# Tracing a nanobody's interface with PatD

The target was the heterocyst frequency control protein PatD, from Cyanophyceae.

Target sequence: MLPDLYYQCYQKLSELLKGIQQAATAPEVNPPRLRQNVLAAQQYFQQQIASLDSQDIDPAVESRVRSLQTEISKQFNLLIMDVTFLQAARQPQTLQTRQQQITQRLQTLLSYCEAILSLDKVDKGDKGDKGD

Starting nanobody, numbered sequentially along its chain: QVQLQESGGGLVQAGGSLRLSCAASGSVSRIKLMGWYRQAPGKEREFVAGITKNDFTLYADSVKGRFTISRDNDTVYLQMNSLKPEDTAVYYCAASLRSSSFRASYMAYWGQGTQVTVSS

Backbone model:
């Protein structure tokens, strides 16, 4: 299904997103640092995942992978807007609403990563490839 | 075609450091990733560390935090710190024309190997 380097890259993206989610729900949220972390995760996705060769992707799942990548890219753009609005918020109820929106968007991004990570690998690596 | 030449191996005391180099020559523009592999006597060759053309790096769990892979043009380096006797092996450089996997079966070109020996 997917080459194993794709799985490695998406596992790293999931770790970055979980770190951002932990920071976004912490009692002492730091909006400028949160925004920097979101930008770094978006840059990681664009540089390391979206640029991977697609020629080794199983044609049976290629359309689903491309659709999920498009949705991830869209959600990153929206997440950057969310943390920018958090940084500008002044009222406690507005702050809480922005944090809830950020948390929901991060959960959506994590669900897309899980959908990718649930696909079978193209090369399972548990037979004939042990020792790699 | 592509030729890979390793250098920098040798004998070192446990806790010491070595830096391996792998120079690629020939048709190098088609290389998508390079990696280091090692084989100890009586064991199968295993992945150590790899680097893609976009500088994504991956490490085997047994070397994380001790080894660092880096790239300068067509030369790839492996900085090996805090060496242990179990790191003793012949270290091989390899290159792939595909960006999908660091598995040894995906490597199109292999170097001749350089011996690393770590004494206690």

Every structure and binding effect here was computed, not measured, and is at best a plausible guess.

## CDR3 and CDR2 around the target's Ser51

Round 1 made the swap p.Ser99Arg in CDR3, and predicted binding was stronger. The serine had hydrogen-bonded only to the target's Asp53. Arginine held that residue through its own backbone, while also hydrogen-bonding to PatD's Gln48 and Ser51 and resting against Gln48 and Leu52. This wider reach apparently outweighed the loss of salt bridges from the binder's Lys32 and Arg103. The variant became the baseline.

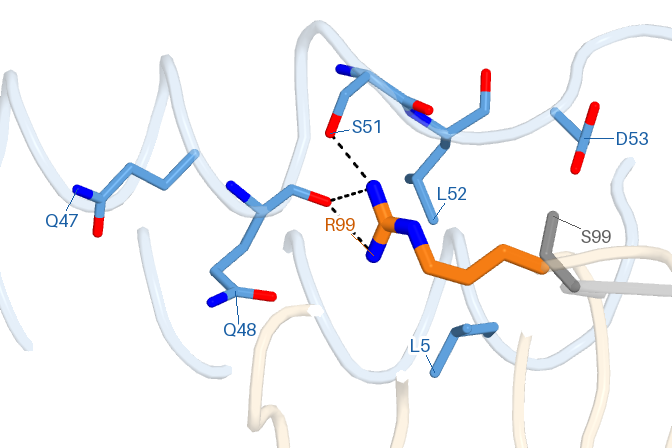
The p.Ser99Arg swap beside PatD's Gln48, Ser51, Leu52 and Asp53, with the old side chain gray, the new one orange and target residues blue. Only one of the repeated predictions is pictured each time, with dashes for its possible hydrogen bonds; only those that persist from model to model count as bonds in the text.

In round 2, p.Asn54Phe in CDR2 was predicted to be tolerated, with no gain. The ring gave up asparagine's hydrogen bond to the backbone of the target's Gln47, while the binder's main chain stayed bonded to target Gln48. The baseline kept asparagine.

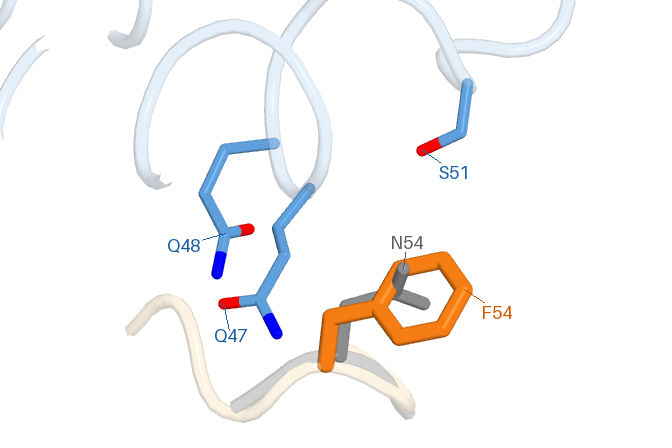
The p.Asn54Phe swap near target Gln47, Gln48 and Ser51.

Round 3 tried p.Asn54Thr, which was predicted to boost binding. Threonine also lost the bond to PatD's Gln47, but engaged Gln48 through both its hydroxyl and its backbone. That added bond to a polar partner may explain the gain, and Thr54 was carried forward.

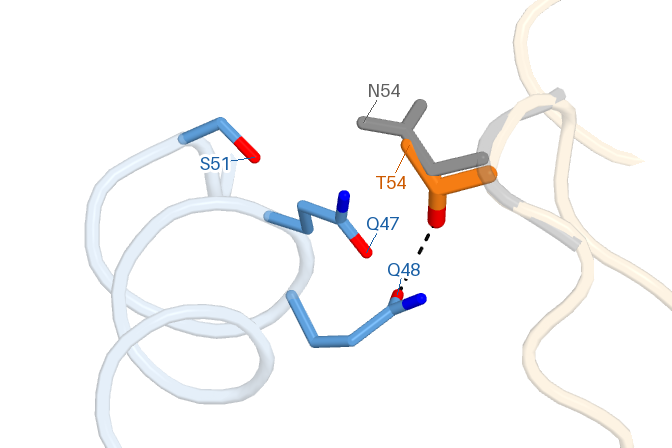
The p.Asn54Thr swap near target Gln47, Gln48 and Ser51.

## CDR3 against the target's N-terminal end

Round 4, p.Ser100Tyr, left predicted binding about the same. Tyrosine traded a hydrogen bond to the target's Asp56 for close packing, stayed against Pro3, and extended the backbone pairing from Leu5 to Asp4 as well. The nanobody shifted, however, and its Arg99 lost bonds to the target's backbone. Gains and losses seemed to cancel, and the swap was dropped.

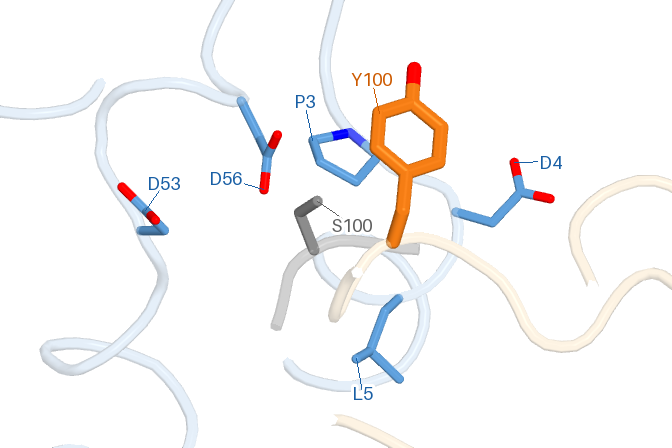
The p.Ser100Tyr swap among target Pro3, Asp4, Leu5 and Asp56.

With p.Ser101Gly in round 5, the nanobody was predicted to bind more weakly. Serine had hydrogen-bonded to the target's Asp4, whereas glycine only grazed Asp4 and Leu5. The binder's neighbouring Phe102 also came off target Leu5, so both the missing hydroxyl and a looser loop may have contributed. Ser101 stayed.

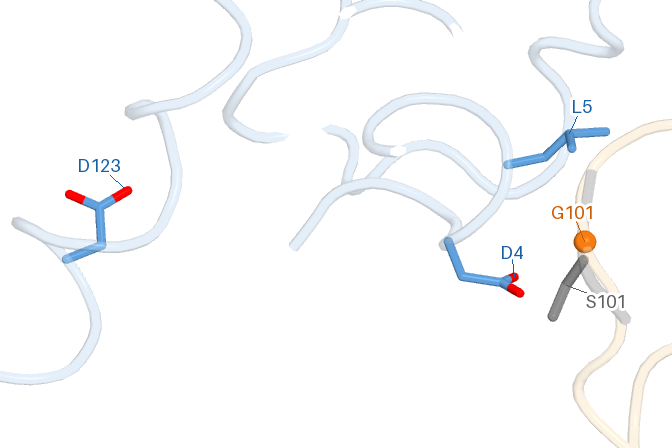
The p.Ser101Gly swap beside target Asp4 and Leu5.

Round 6 introduced p.Phe102Arg, predicted to be severely damaging. Phenylalanine had lain against the target's Leu5, a nonpolar partner poorly suited to a charged group. The variant could not be placed reliably on PatD, so this explanation rested on the old contact alone. It was discarded.

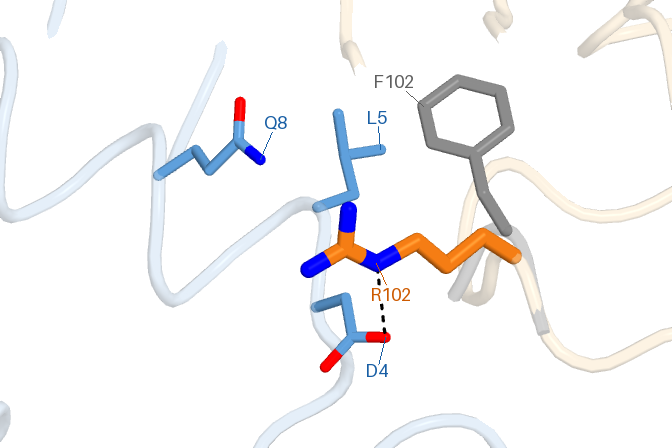
The p.Phe102Arg swap with target Asp4, Leu5 and Gln8.

In round 7, p.Phe102Lys made predicted binding far weaker, again with no dependable arrangement of the complex. Neither positive side chain could replace the ring, despite the target's acidic Asp4 nearby, suggesting that covering Leu5 mattered more. The baseline retained Phe102.

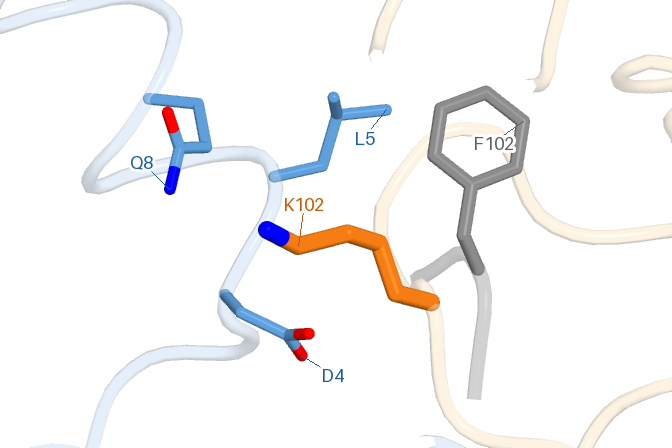
The p.Phe102Lys variant laid onto the earlier design's pose, with target Asp4, Leu5 and Gln8.

## The loops across the target's helices

Round 8 combined p.Leu58Lys, p.Arg99Ser and p.Ala104Pro, which together were predicted to diminish binding greatly. In the baseline, Leu58 had touched target Gln8, Arg99 had gripped the stretch around target Ser51, and Ala104 had met target Asp129. The new contacts were too uncertain to read. Undoing round 1 probably hurt, but the added charge or the rigid proline could have too. None was kept.

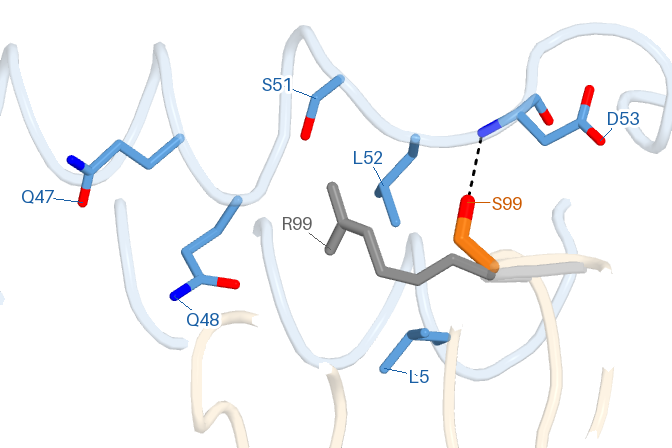
The p.Arg99Ser swap near target Gln48, Ser51, Leu52 and Asp53.

Predicted binding after p.Phe56Ser, in round 9, was much weaker. This CDR2 ring had spanned two PatD helices, touching Leu5, Gln8 and Cys9 on one and Tyr44 and Gln48 on the other. A small polar serine presumably could not fill that space, and no trustworthy placement emerged. Phe56 remained.

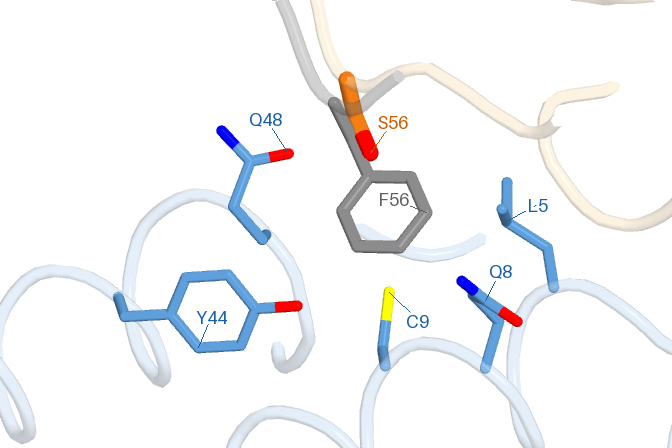
The p.Phe56Ser swap amid target Leu5, Gln8, Cys9, Tyr44 and Gln48.

Round 10 brought p.Thr54Phe, p.Thr57Ile and p.Arg99Asn together, and the design was predicted to bind more tightly. Phe54 exchanged threonine's hydrogen bonds for broad contact with the target's Gln47, Gln48 and Ser51. Asn99 preserved much of arginine's network, bonding to target Gln48, Ser51 and the Asp53 backbone while leaning on Leu52. Binder position 57 had no lasting contact before or after.

Elsewhere, the binder's Thr52 gained a hydrogen bond and packing with target Gln48, and its Phe56 reached target Lys12. Phenylalanine at 54 had brought no gain in round 2, so its surroundings may have mattered, but no single swap could be credited. All three entered the baseline.

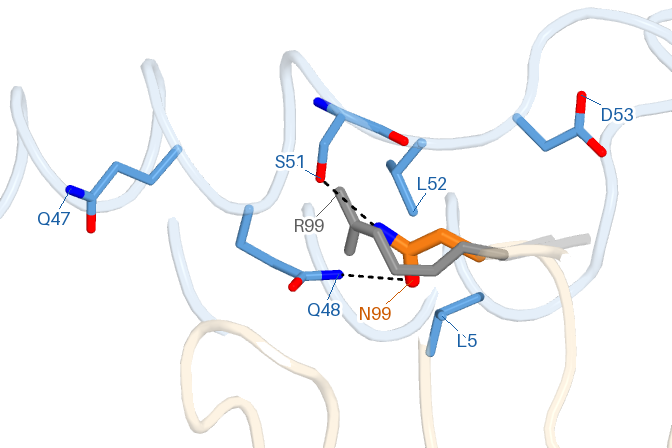
The p.Arg99Asn swap beside target Gln48, Ser51, Leu52 and Asp53.

## CDR3 beside the target's Pro3

Round 11 applied p.Ser100Tyr to this baseline and was predicted to be neutral. The ring lay against PatD's Pro3, Asp53 and Asp56, but serine's backbone bond to target Leu5 disappeared. The extra surface seemed merely to offset what was lost, and serine was retained.

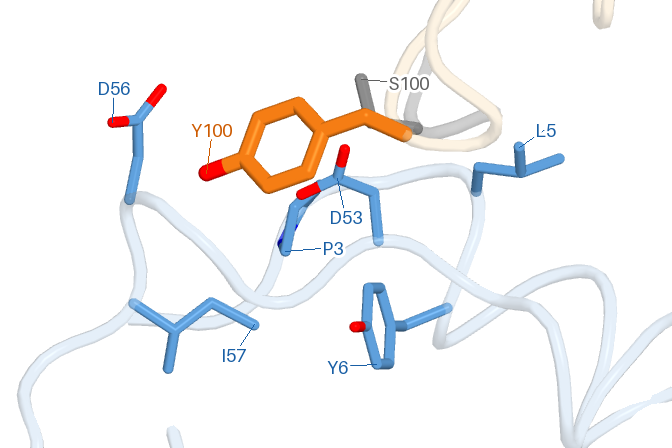
The p.Ser100Tyr swap with target Pro3, Leu5, Asp53 and Asp56.

## CDR2 and CDR1 near the target's Gln48 and Leu5

In round 12, p.Thr52Gln was predicted to be highly damaging. Threonine had nestled against the target's Gln48 and hydrogen-bonded to it; glutamine only brushed that residue and others nearby. The binder's Phe56 also lost touch with Gln48, suggesting that the longer side chain disturbed a close fit. The swap was rejected.

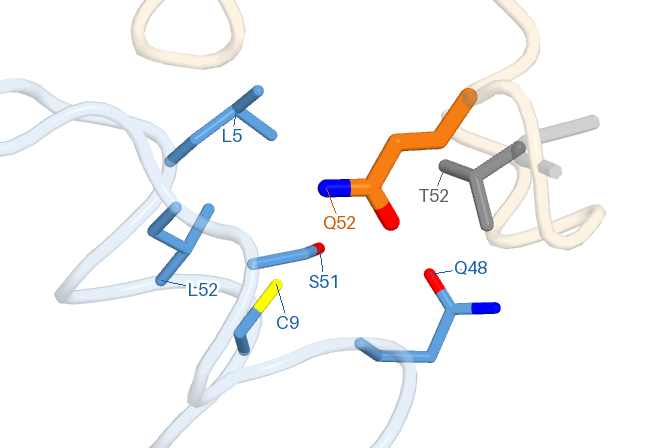
The p.Thr52Gln swap among target Leu5, Cys9, Gln48, Ser51 and Leu52.

Round 13 tested p.Thr52Pro, and predicted binding fell sharply. Proline kept no consistent contact with PatD. It lacked the hydroxyl for bonding to target Gln48 and may also have strained the CDR2 backbone. Compactness alone was evidently insufficient, and Thr52 stayed.

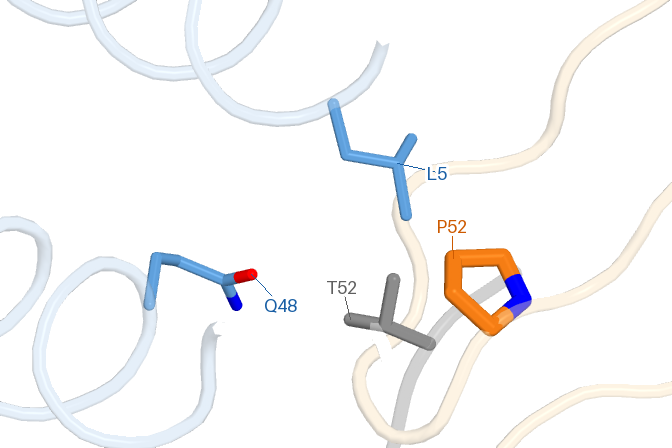
The p.Thr52Pro swap near target Leu5 and Gln48.

The CDR1 swap p.Leu33Asn, in round 14, was predicted to diminish binding greatly. Leucine had only skimmed the target's Leu5, and asparagine made no stable contact, a difference too small to explain the result. However, the nanobody moved, with Phe54 leaving target Gln48 and Ser51, and Phe56 leaving target Tyr44. Leu33 may have supported the binding loops from within, and it was kept.

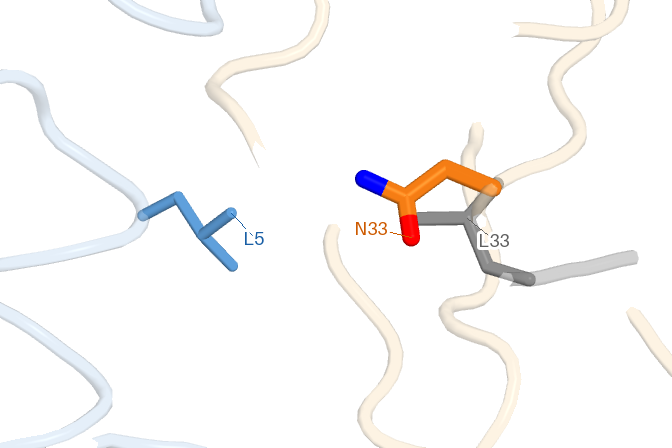
The p.Leu33Asn swap with target Leu5.

## Along the target from Gln47 to Asp56

Round 15 made p.Asn99Leu, which was predicted to be tolerated without improving on the baseline. Leucine lost the side-chain hydrogen bonds to PatD's Gln48 and Ser51, but sat against Leu5, Ser51 and Leu52 and preserved the backbone pairing with Asp53. Nonpolar contact could apparently stand in for polar bonds here. Asn99 remained.

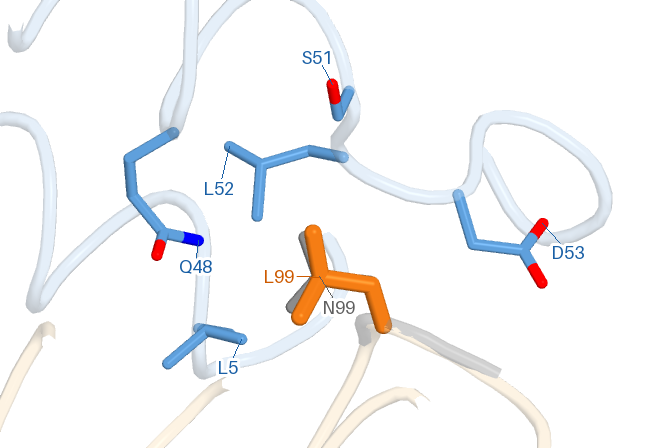
The p.Asn99Leu swap among target Leu5, Gln48, Ser51, Leu52 and Asp53.

With p.Phe54Asp in round 16, the design was predicted to bind far more weakly. Aspartate hydrogen-bonded to the target's Ser51 and, through its backbone, to Gln48, but the ring's packing vanished and the binder's Thr52 let go of Gln48. Since asparagine and threonine had served here earlier, the charge, which is costly to bury, was a likelier culprit than polarity. The baseline kept Phe54.

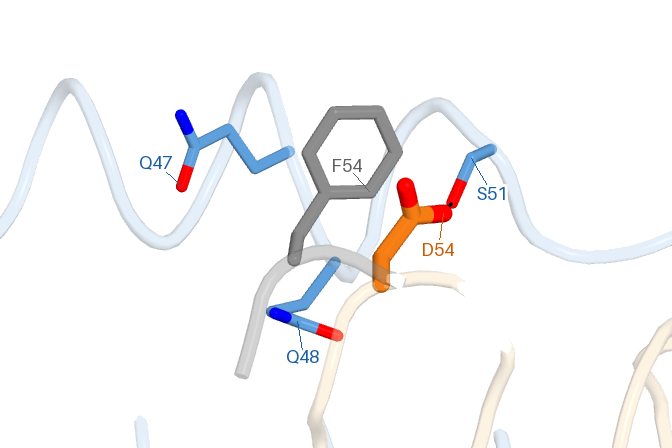
The p.Phe54Asp swap beside target Gln47, Gln48 and Ser51.

In round 17, p.Arg98Tyr left predicted binding essentially unchanged. Salt bridges to the target's Asp53 and Asp56 gave way to ring contacts with Asp53 and Gln55, and the binder's Asn99 gained a backbone bond to Asp53. Those charge pairs thus seemed replaceable, although the swap was not adopted.

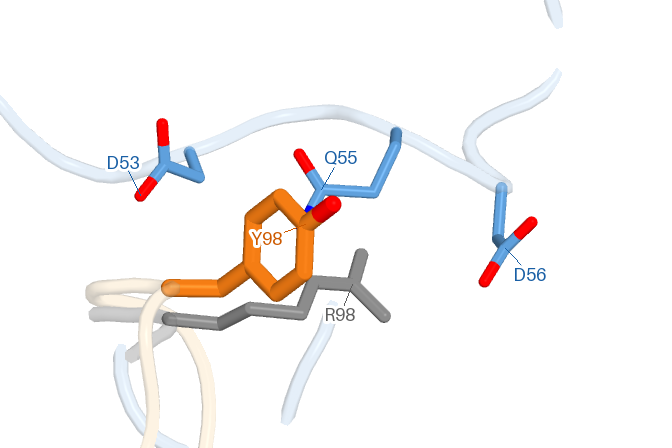
The p.Arg98Tyr swap near target Asp53, Gln55 and Asp56.

## The whole interface

The best design came from round 10 and differed from the start by p.Asn54Phe, p.Thr57Ile and p.Ser99Asn. Its predicted binding was far stronger than the starting nanobody's, with moderate confidence in the modelled interface.

Final sequence: QVQLQESGGGLVQAGGSLRLSCAASGSVSRIKLMGWYRQAPGKEREFVAGITKFDFILYADSVKGRFTISRDNDTVYLQMNSLKPEDTAVYYCAASLRNSSFRASYMAYWGQGTQVTVSS

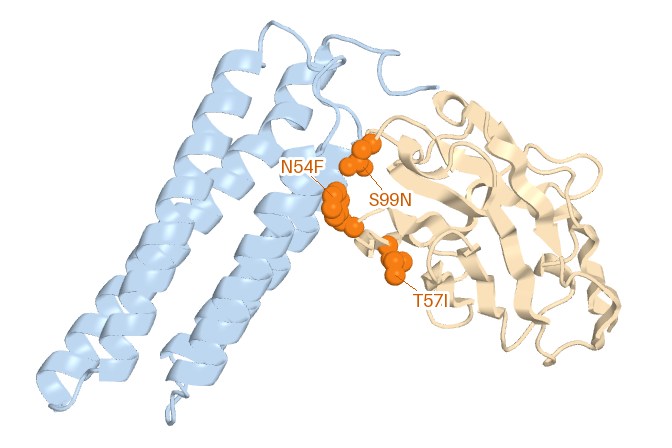
The final complex, with PatD pale blue, the nanobody pale orange and side chains that differ from the start as orange spheres.

The predictions favored a binder that covered PatD's Leu5 and held the stretch from Gln48 to Asp53. On the nanobody, that meant aromatic rings at 56 and 102, small hydroxyl-bearing side chains at 52 and 101 for target Gln48 and Asp4 respectively, and leucine at 33. Binder position 54 suited an uncharged residue, threonine or, in the final setting, phenylalanine. Position 99 accepted arginine, asparagine or leucine, each reaching target Leu52 and pairing with the Asp53 backbone. Binder positions 98 and 100 took tyrosine without benefit.

The predictions argued against giving the binder a positive charge at 102, aspartate at 54, serine at 56, glutamine or proline at 52, asparagine at 33 or glycine at 101.